# Editing a minibinder against L-2-amino-thiazoline-4-carboxylic acid hydrolase

The target is bacterial L-2-amino-thiazoline-4-carboxylic acid hydrolase.

Target sequence: METNIERDYAIELFGDVAWKIYQKMGRLPYFFARLLTSDPRERLRISVNMFLSFPFTPPGYIFERQPSSDGISVDILRCPVAEYFRKQDASDLCIGTWCNLDFALVEMWGGWLERTETLAAGSARCDFRFKAKAREP

Starting binder sequence: SPSLSSETLDNLLEAMRRGFDLFQDYMLAQAEQFPDSRLADAVREEAEEAEDDFDEFMDEFRERFEEQLAEEAA

Predicted starting complex, target first:
């Protein structure tokens, strides 16, 4: 516990910087989604599909779409960032920054993210389940 | 209580830099598939801004950490 105090603070600060970058990347697909539709489910689907077309696409990232009745379900099977941080025995850096920024990203897209497993933590996949909010206010 | 050492700081900053560089490299490599598009141009411009922001963060973070180490040693 005590040995990680400065490390936890560093992770928080790095997350803030990484969010500035990630936020900029996320605004573009959402901007286009807003121009194309007013349906929050479709906006989320467009945003996710654009990210999976660029930059999170093969061969760097490998993913598998899964059936879903209430959103978009995607398993990430390969993530080069997670692989790097695992090799450095620094998975907590990856999880606390890049992996957890996805929650904020999906909220910016008008939805929420359910994800319980990460490649960085040693799971076989990241289990992304994107859910749209029921309706816009 | 234990505090980060200068060696631990260097290792942390190197990991952060390498993770950032890896992400940037993949983003830019994907943009090269569309070399004459406005999307690719926008991605390159944002990558340059991001690198500048990251470099500034790395400098500020190192400075804050070194100040903390000096305070703990006093």
């Amino acid at each position: 516990m005590e040995t990680n105090i400065e490390r936890d603070y560093a992770i928080e600060l790095f997350g803030d910087v990484a969010w500035k970058i990630y936020q900029k990347m996320g605004r573009l697909p959402y901007f286009f989604a807003r121009l194309l539709t007013s349906d929050p489910r479709e906006r989320l689907r467009i945003s996710v599909n654009m990210f999976l077309s660029f930059p999170f696409t093969p061969p760097g990232y490998i993913f598998e779409r899964q059936p879903s009745s209430d959103g978009i379900s995607v398993d990430i099977l390969r993530c080069p960032v997670a692989e790097y941080f695992r090799k450095q025995d620094a998975s907590d850096l990856c999880i606390g920054t890049w992996c957890n920024l996805d929650f904020a990203l999906v909220e910016m897209w008008g939805g929420w993210l359910e994800r319980t497993e990460t490649l960085a933590a040693g799971s076989a996949r990241c289990d992304f389940r994107f859910k749209a909010k029921a309706r816009e206010p | 209580s234990p505090s980060l050492s200068s060696e631990t700081l260097d290792n942390l900053l190197e990991a952060m830099r390498r993770g950032f560089d890896l992400f940037q490299d993949y983003m830019l490599a994907q943009a090269e598939q569309f070399p004459d598009s406005r999307l690719a141009d926008a991605v390159r411009e944002e990558a340059e801004e991001a690198e500048d922001d990251f470099d500034e963060f790395m400098d500020e973070f190192r400075e804050r950490f070194e100040e903390q180490l000096a305070e703990e040693a006093a």

Every structure and effect described here is computed by a model rather than measured.

## F23S+A31G+F57H

On binder helix 1, Phe23 sits against the target's Tyr22, Met25, Phe56, Val81 and Trp98, while Ala31 grazes target Phe54. On helix 2, Phe57 covers target Leu13, Phe14 and Val17.

What this variant does to predicted binding, relative to the start, is reduce it. The model cannot place the binder reliably, so there are no new contacts to read. Losing two phenyl rings from a greasy surface is a plausible cause, though no single edit can be blamed. The starting sequence remains the working design.

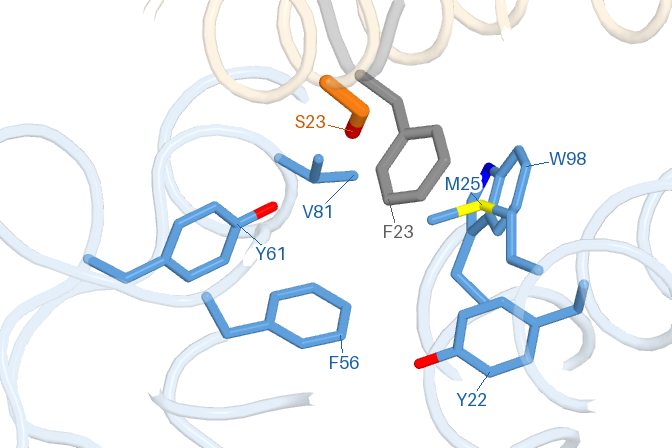
F23S, with the old side chain in gray, the new one in orange, and target Tyr22, Met25, Phe56, Tyr61, Val81 and Trp98 in blue. These views use one predicted model apiece and draw its polar contacts as dashes; the text counts only contacts that most of the models share.

## F57A

Here the only edit is to binder Phe57, whose ring lies on target Leu13, Phe14 and Val17.

The change is predicted to help binding, and it enters the working design. Ala57 only brushes target Leu13 and Val17, but binder Phe61 now reaches target Tyr9 and binder Phe65 reaches target Glu6. Perhaps the bulky ring keeps the end of helix 2 from settling against the target.

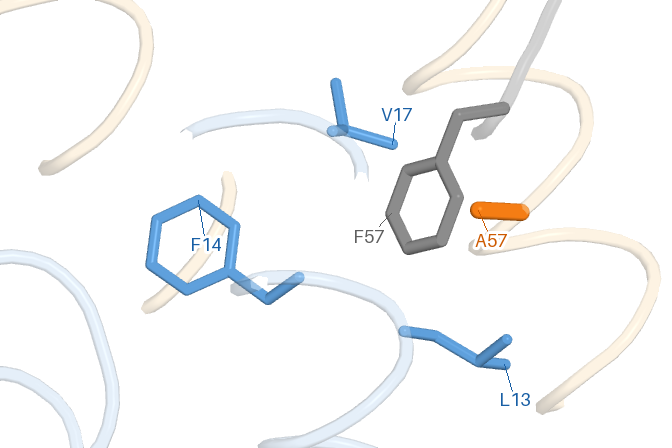
F57A beside target Leu13, Phe14 and Val17.

## R18N

The binder is changed by R18N, at a helix 1 arginine that leans on target Tyr84.

What follows for modelled binding is enhancement, and the edit is kept. Asn18 still touches Tyr84 and adds a hydrogen bond to it. The short amide probably suits this tyrosine better than a long, flexible, charged side chain does.

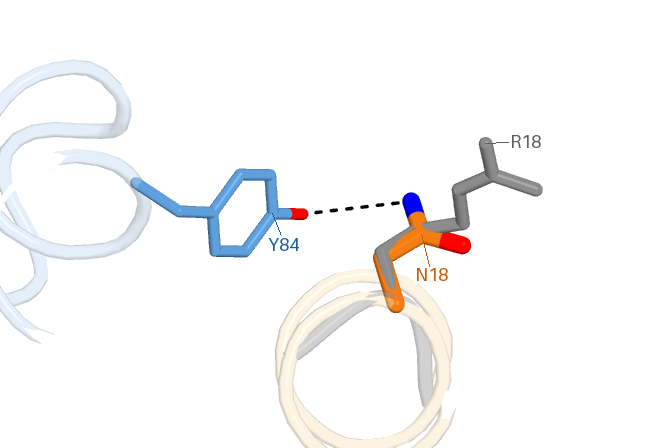
R18N next to target Tyr84.

## M16H

Met16, on binder helix 1, nestles among target Ala10, Phe14 and Leu93.

Per the model, M16H probably lowers affinity by a large margin, so methionine stays. His16 keeps target Phe14 and Leu93 and trades Ala10 for Thr97, while binder Glu60 comes off target Leu13. A rigid, polar ring is likely a poor substitute for a flexible, nonpolar chain in this hydrophobic spot.

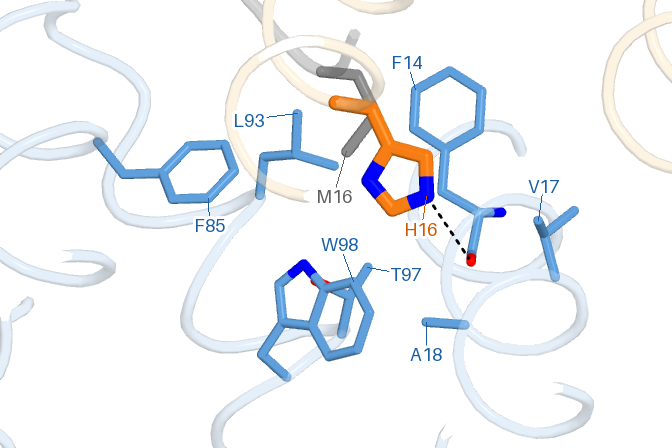
M16H among target Phe14, Val17, Ala18, Phe85, Leu93, Thr97 and Trp98.

## D53N

Asp53, on binder helix 2, touches target Val17 and forms a salt bridge with target Lys20.

What D53N does to computed binding is essentially nothing, and the working design is unchanged. Asn53 keeps the Val17 contact without the salt bridge, and binder Val43 loses target Phe54. That ion pair seems to be worth little, as is common when water competes for the charges.

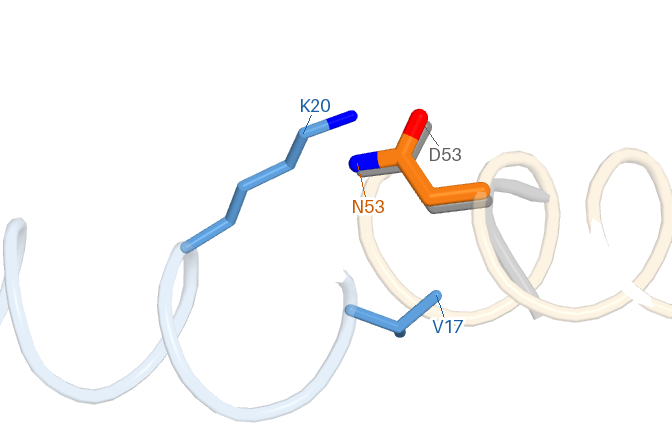
D53N with target Val17 and Lys20.

## L12H+A57T+E60Y

Binder Leu12, on helix 1, contacts target Glu6, Arg7, Ala10 and Leu93. On helix 2, Ala57 by now rests on target Phe14, and Glu60 touches target Leu13 and hydrogen-bonds to target Tyr9.

The combined change hurts predicted binding badly and is dropped. His12 hydrogen-bonds to Arg7 and keeps Leu93, Thr57 meets Phe14 and Val17, and Tyr60 lies on Tyr9 and Leu13. The binder's N-terminus picks up target Arg7 and Asp8, but binder Phe61 loses target Glu6 and Tyr9, and binder Arg64 also loses Tyr9. Disturbed packing near the end of helix 2 may outweigh the additions, although the three edits cannot be separated.

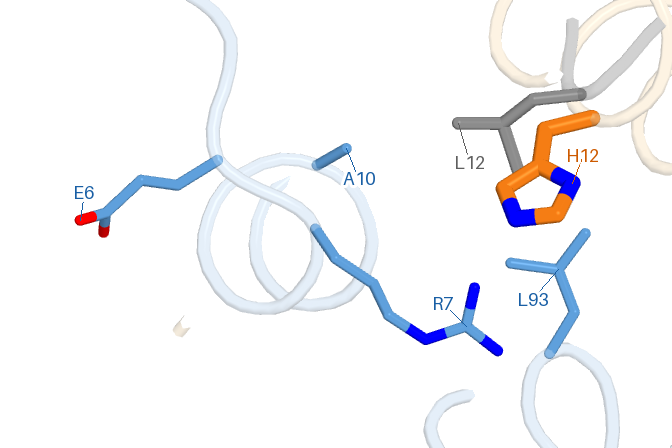
L12H with target Glu6, Arg7, Ala10 and Leu93.

## M27R+D53N+F61Y

Binder Met27, on helix 1, lies against target Met25 and Pro55. On helix 2, Asp53 meets target Val17 and Lys20, and Phe61 meets target Glu6, Tyr9, Ala10 and Leu13.

What follows from these edits is a predicted enhancement of binding, and all three are carried forward. Tyr61 keeps the ring's contacts and adds a hydrogen bond to the Glu6 backbone. Arg27 only skims the target, and Asn53 retains Val17. Helix 1 contacts also shuffle, with binder Tyr26 gaining target Pro80 and binder Phe23 exchanging target Val81 for Ile21. The new hydrogen bond is an attractive explanation, since D53N alone looks neutral, but F61Y is not tested by itself.

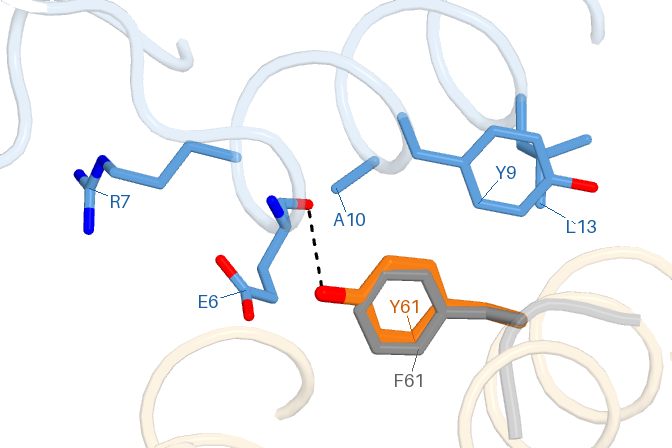
F61Y against target Glu6, Arg7, Tyr9, Ala10 and Leu13.

## G19D

Gly19, on binder helix 1, makes only faint contact with target Val81, Tyr84 and Phe85.

Per the model, G19D probably lowers affinity sharply, and it is discarded. No dependable bound arrangement emerges. Glycine presumably lets the helix approach closely here, whereas aspartate would push both bulk and charge into a largely nonpolar surface.

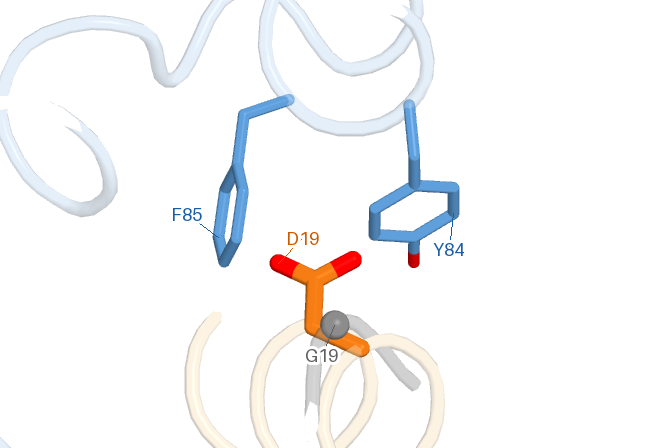
G19D laid onto the earlier design's pose, beside target Tyr84 and Phe85.

## F23I

In the working design, the helix 1 residue Phe23 touches target Ile21, Tyr22, Met25, Phe56 and Trp98.

What F23I does to expected binding is reduce it, so phenylalanine stays. Ile23 reaches only Trp98. Nearby contacts are both lost and gained, including a new hydrogen bond from binder Tyr26 to the backbone of target Thr57. The shorter, branched side chain apparently cannot fill the pocket as the ring does, so being hydrophobic is not enough.

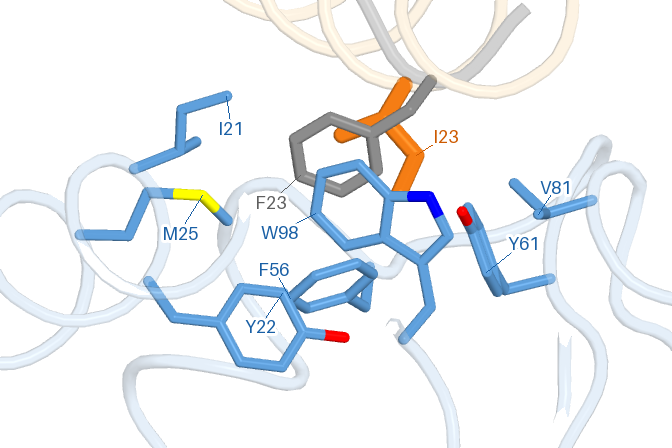
F23I among target Ile21, Tyr22, Met25, Phe56, Tyr61, Val81 and Trp98.

## F54I

The binder's own Phe54, on helix 2, rests on target Phe14 and Val17.

The F54I change is neutral for predicted binding and is not adopted. Ile54 hardly reaches either residue, while among other shifts binder Phe20 gains target Phe14 and Ala18. A neighbor may be taking up the slack, which would explain why this ring seems more dispensable than the one at binder position 23.

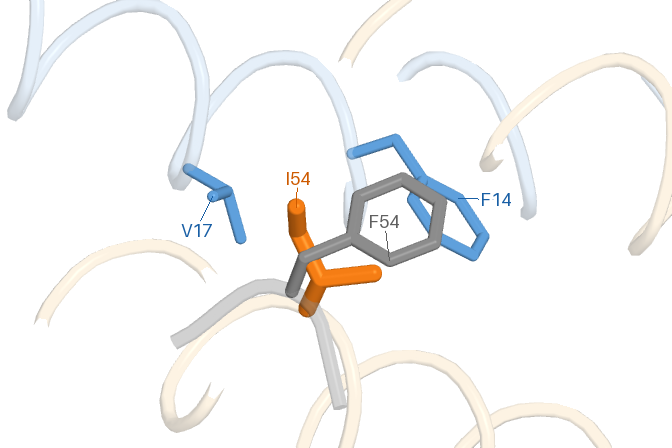
F54I near target Phe14 and Val17.

## A15I+E46W+F65M

Binder Ala15, on helix 1, is just within reach of target Tyr84, Phe85 and Leu93. On helix 2, Glu46 touches target Lys24, and Phe65 touches target Glu6 and Tyr9.

The modelled consequence for binding is enhancement, and all three edits join the working design. Ile15 fits against target Phe85, Gln88 and Ala90, and Trp46 spreads over target Lys24, Met25 and Leu28. Met65 keeps its predecessor's partners, and binder Tyr61 gains target Phe14. Broader nonpolar coverage from positions 15 and 46 is a reasonable explanation, but the gain belongs to the set.

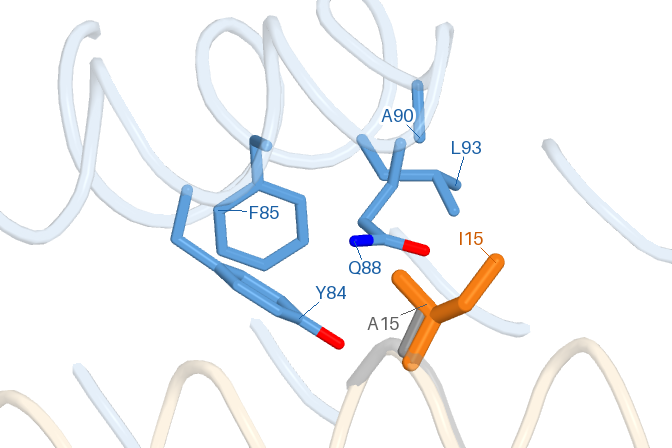
A15I with target Tyr84, Phe85, Gln88, Ala90 and Leu93.

## G19D

With Ile15 now one helical turn away, binder Gly19 still lightly contacts target Val81, Tyr84 and Phe85.

According to the model, G19D probably cuts affinity severely, and glycine is retained. Once more the binder has no trustworthy placement. The same result in two backgrounds suggests that the trouble is local to this tight spot.

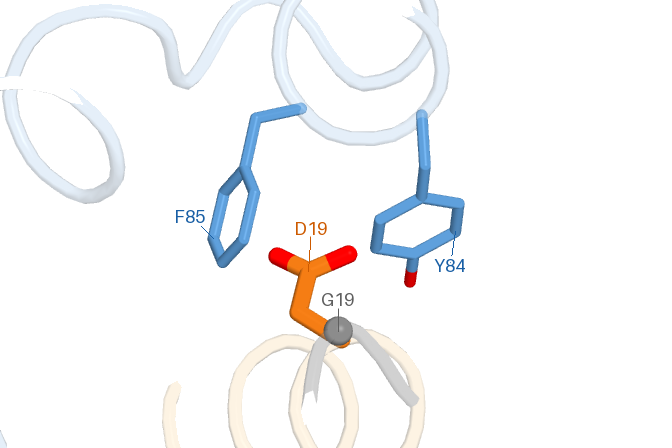
G19D superimposed on the earlier design's pose, with target Tyr84 and Phe85.

## M16H+G19D+Q30R

All three edits fall on binder helix 1. Met16 now contacts target Phe14, Phe85 and Leu93, Gly19 grazes target Val81, Tyr84 and Phe85, and Gln30 lies on target Phe54 and Thr57.

What this variant does to predicted binding is reduce it greatly, and it is set aside. The complex is too uncertain to show contacts. M16H and G19D are each unfavorable alone, so the result says little about Q30R.

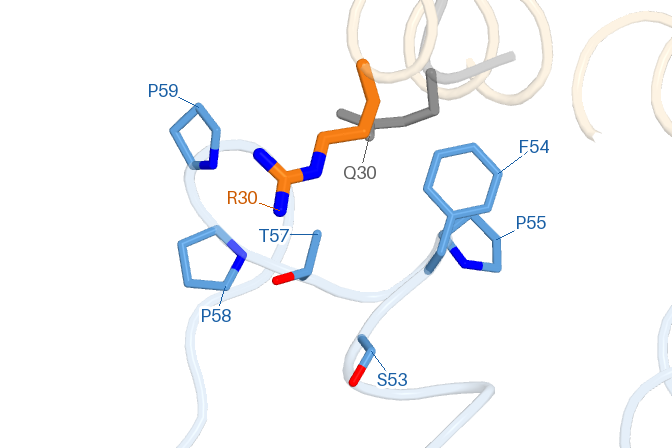
Q30R beside target Ser53, Phe54, Pro55, Thr57, Pro58 and Pro59.

## Q68R

Gln68, near the end of binder helix 2, has only a glancing contact with target Ile5.

The change is computed to be neutral for binding and is left out. Arg68 forms a salt bridge with target Glu6, and binder Ala57 picks up target Leu13. At the edge of the interface, an ion pair may only just repay the cost of ordering a long side chain and shedding its water.

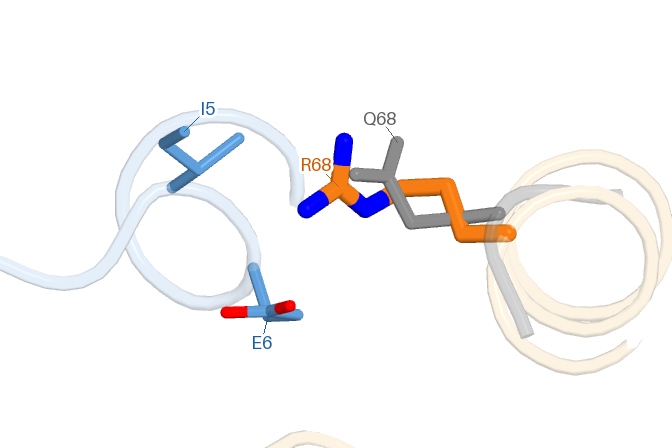
Q68R near target Ile5 and Glu6.

## M16H

This variant edits only binder Met16, which sits next to Ile15 and against target Phe14, Phe85 and Leu93.

What follows for predicted binding is impairment, so Met16 remains. His16 holds Phe14 and Leu93 but loses Phe85, and among other rearrangements binder Tyr61 slips off target Phe14. The penalty is milder than in the earlier background, but it again suggests that the site prefers a pliable, nonpolar side chain.

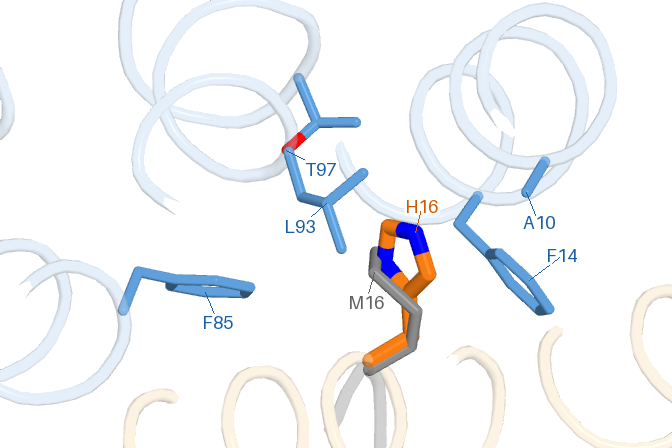
M16H with target Ala10, Phe14, Phe85, Leu93 and Thr97.

## L39F

Leu39, on binder helix 2, has no consistent contact with the target.

Per the model, L39F probably does not alter affinity, and leucine stays. Phe39 reaches target Phe54, but binder Phe34 loses its contact with that same residue. One ring seems simply to replace another.

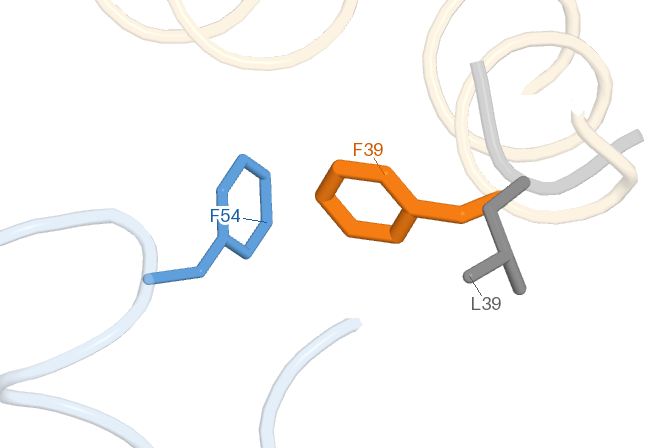
L39F next to target Phe54.

## Q30R

Binder Gln30, on helix 1, lies against Phe54 and Thr57 in a target loop.

What Q30R alone does to expected binding is essentially nothing, and it is not kept. Arg30 preserves both contacts and hydrogen-bonds to the backbone of target Ser53. Binder Phe23, Arg27 and Leu39 also gain target Val81, Pro55 and Phe54, respectively. The contacts do not explain why no benefit results.

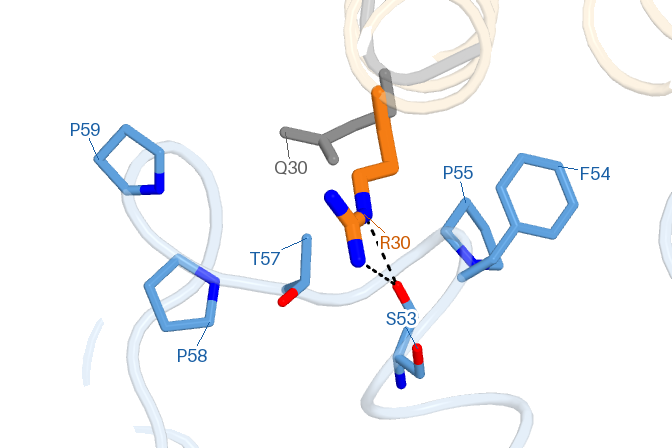
Q30R along target Ser53, Phe54, Pro55, Thr57, Pro58 and Pro59.

## The resulting design and what the target wants

The best design overall carries A15I+R18N+M27R+E46W+D53N+F57A+F61Y+F65M. It is predicted to bind far better than the start, and its interface is modelled with confidence.

Final binder sequence: SPSLSSETLDNLLEIMRNGFDLFQDYRLAQAEQFPDSRLADAVREWAEEAEDNFDEAMDEYRERMEEQLAEEAA

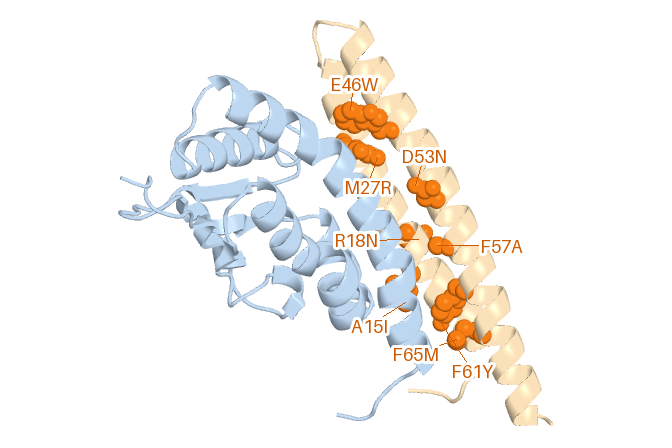
The whole final complex, with the target in pale blue, the binder in pale orange, and side chains that differ from the start as orange spheres.

The predictions favor a mostly hydrophobic face anchored by binder helix 1. Position 23 does best with phenylalanine, which reaches target Ile21, Met25, Phe56 and Trp98. Position 16 favors flexible, nonpolar methionine against target Phe14, Phe85 and Leu93. Glycine suits the close approach at 19, and asparagine at 18 supplies a hydrogen bond to target Tyr84.

On binder helix 2, the predictions prefer small alanine to phenylalanine at 57. They also favor tyrosine at 61, hydrogen-bonded to the backbone of target Glu6, and tryptophan at 46, covering target Lys24, Met25 and Leu28. Those two choices, like isoleucine at 15 on helix 1, are supported only as parts of combined edits.

The edits to avoid, by these predictions, are aspartate at 19, histidine at 16, removal of the ring at 23, and the combination L12H+A57T+E60Y. Removing the salt bridge at binder position 53, or adding polar contacts at 30 or 68, makes little computed difference. What the model mainly rewards is nonpolar packing with side chains sized to the available space, supported by a few well-placed hydrogen bonds.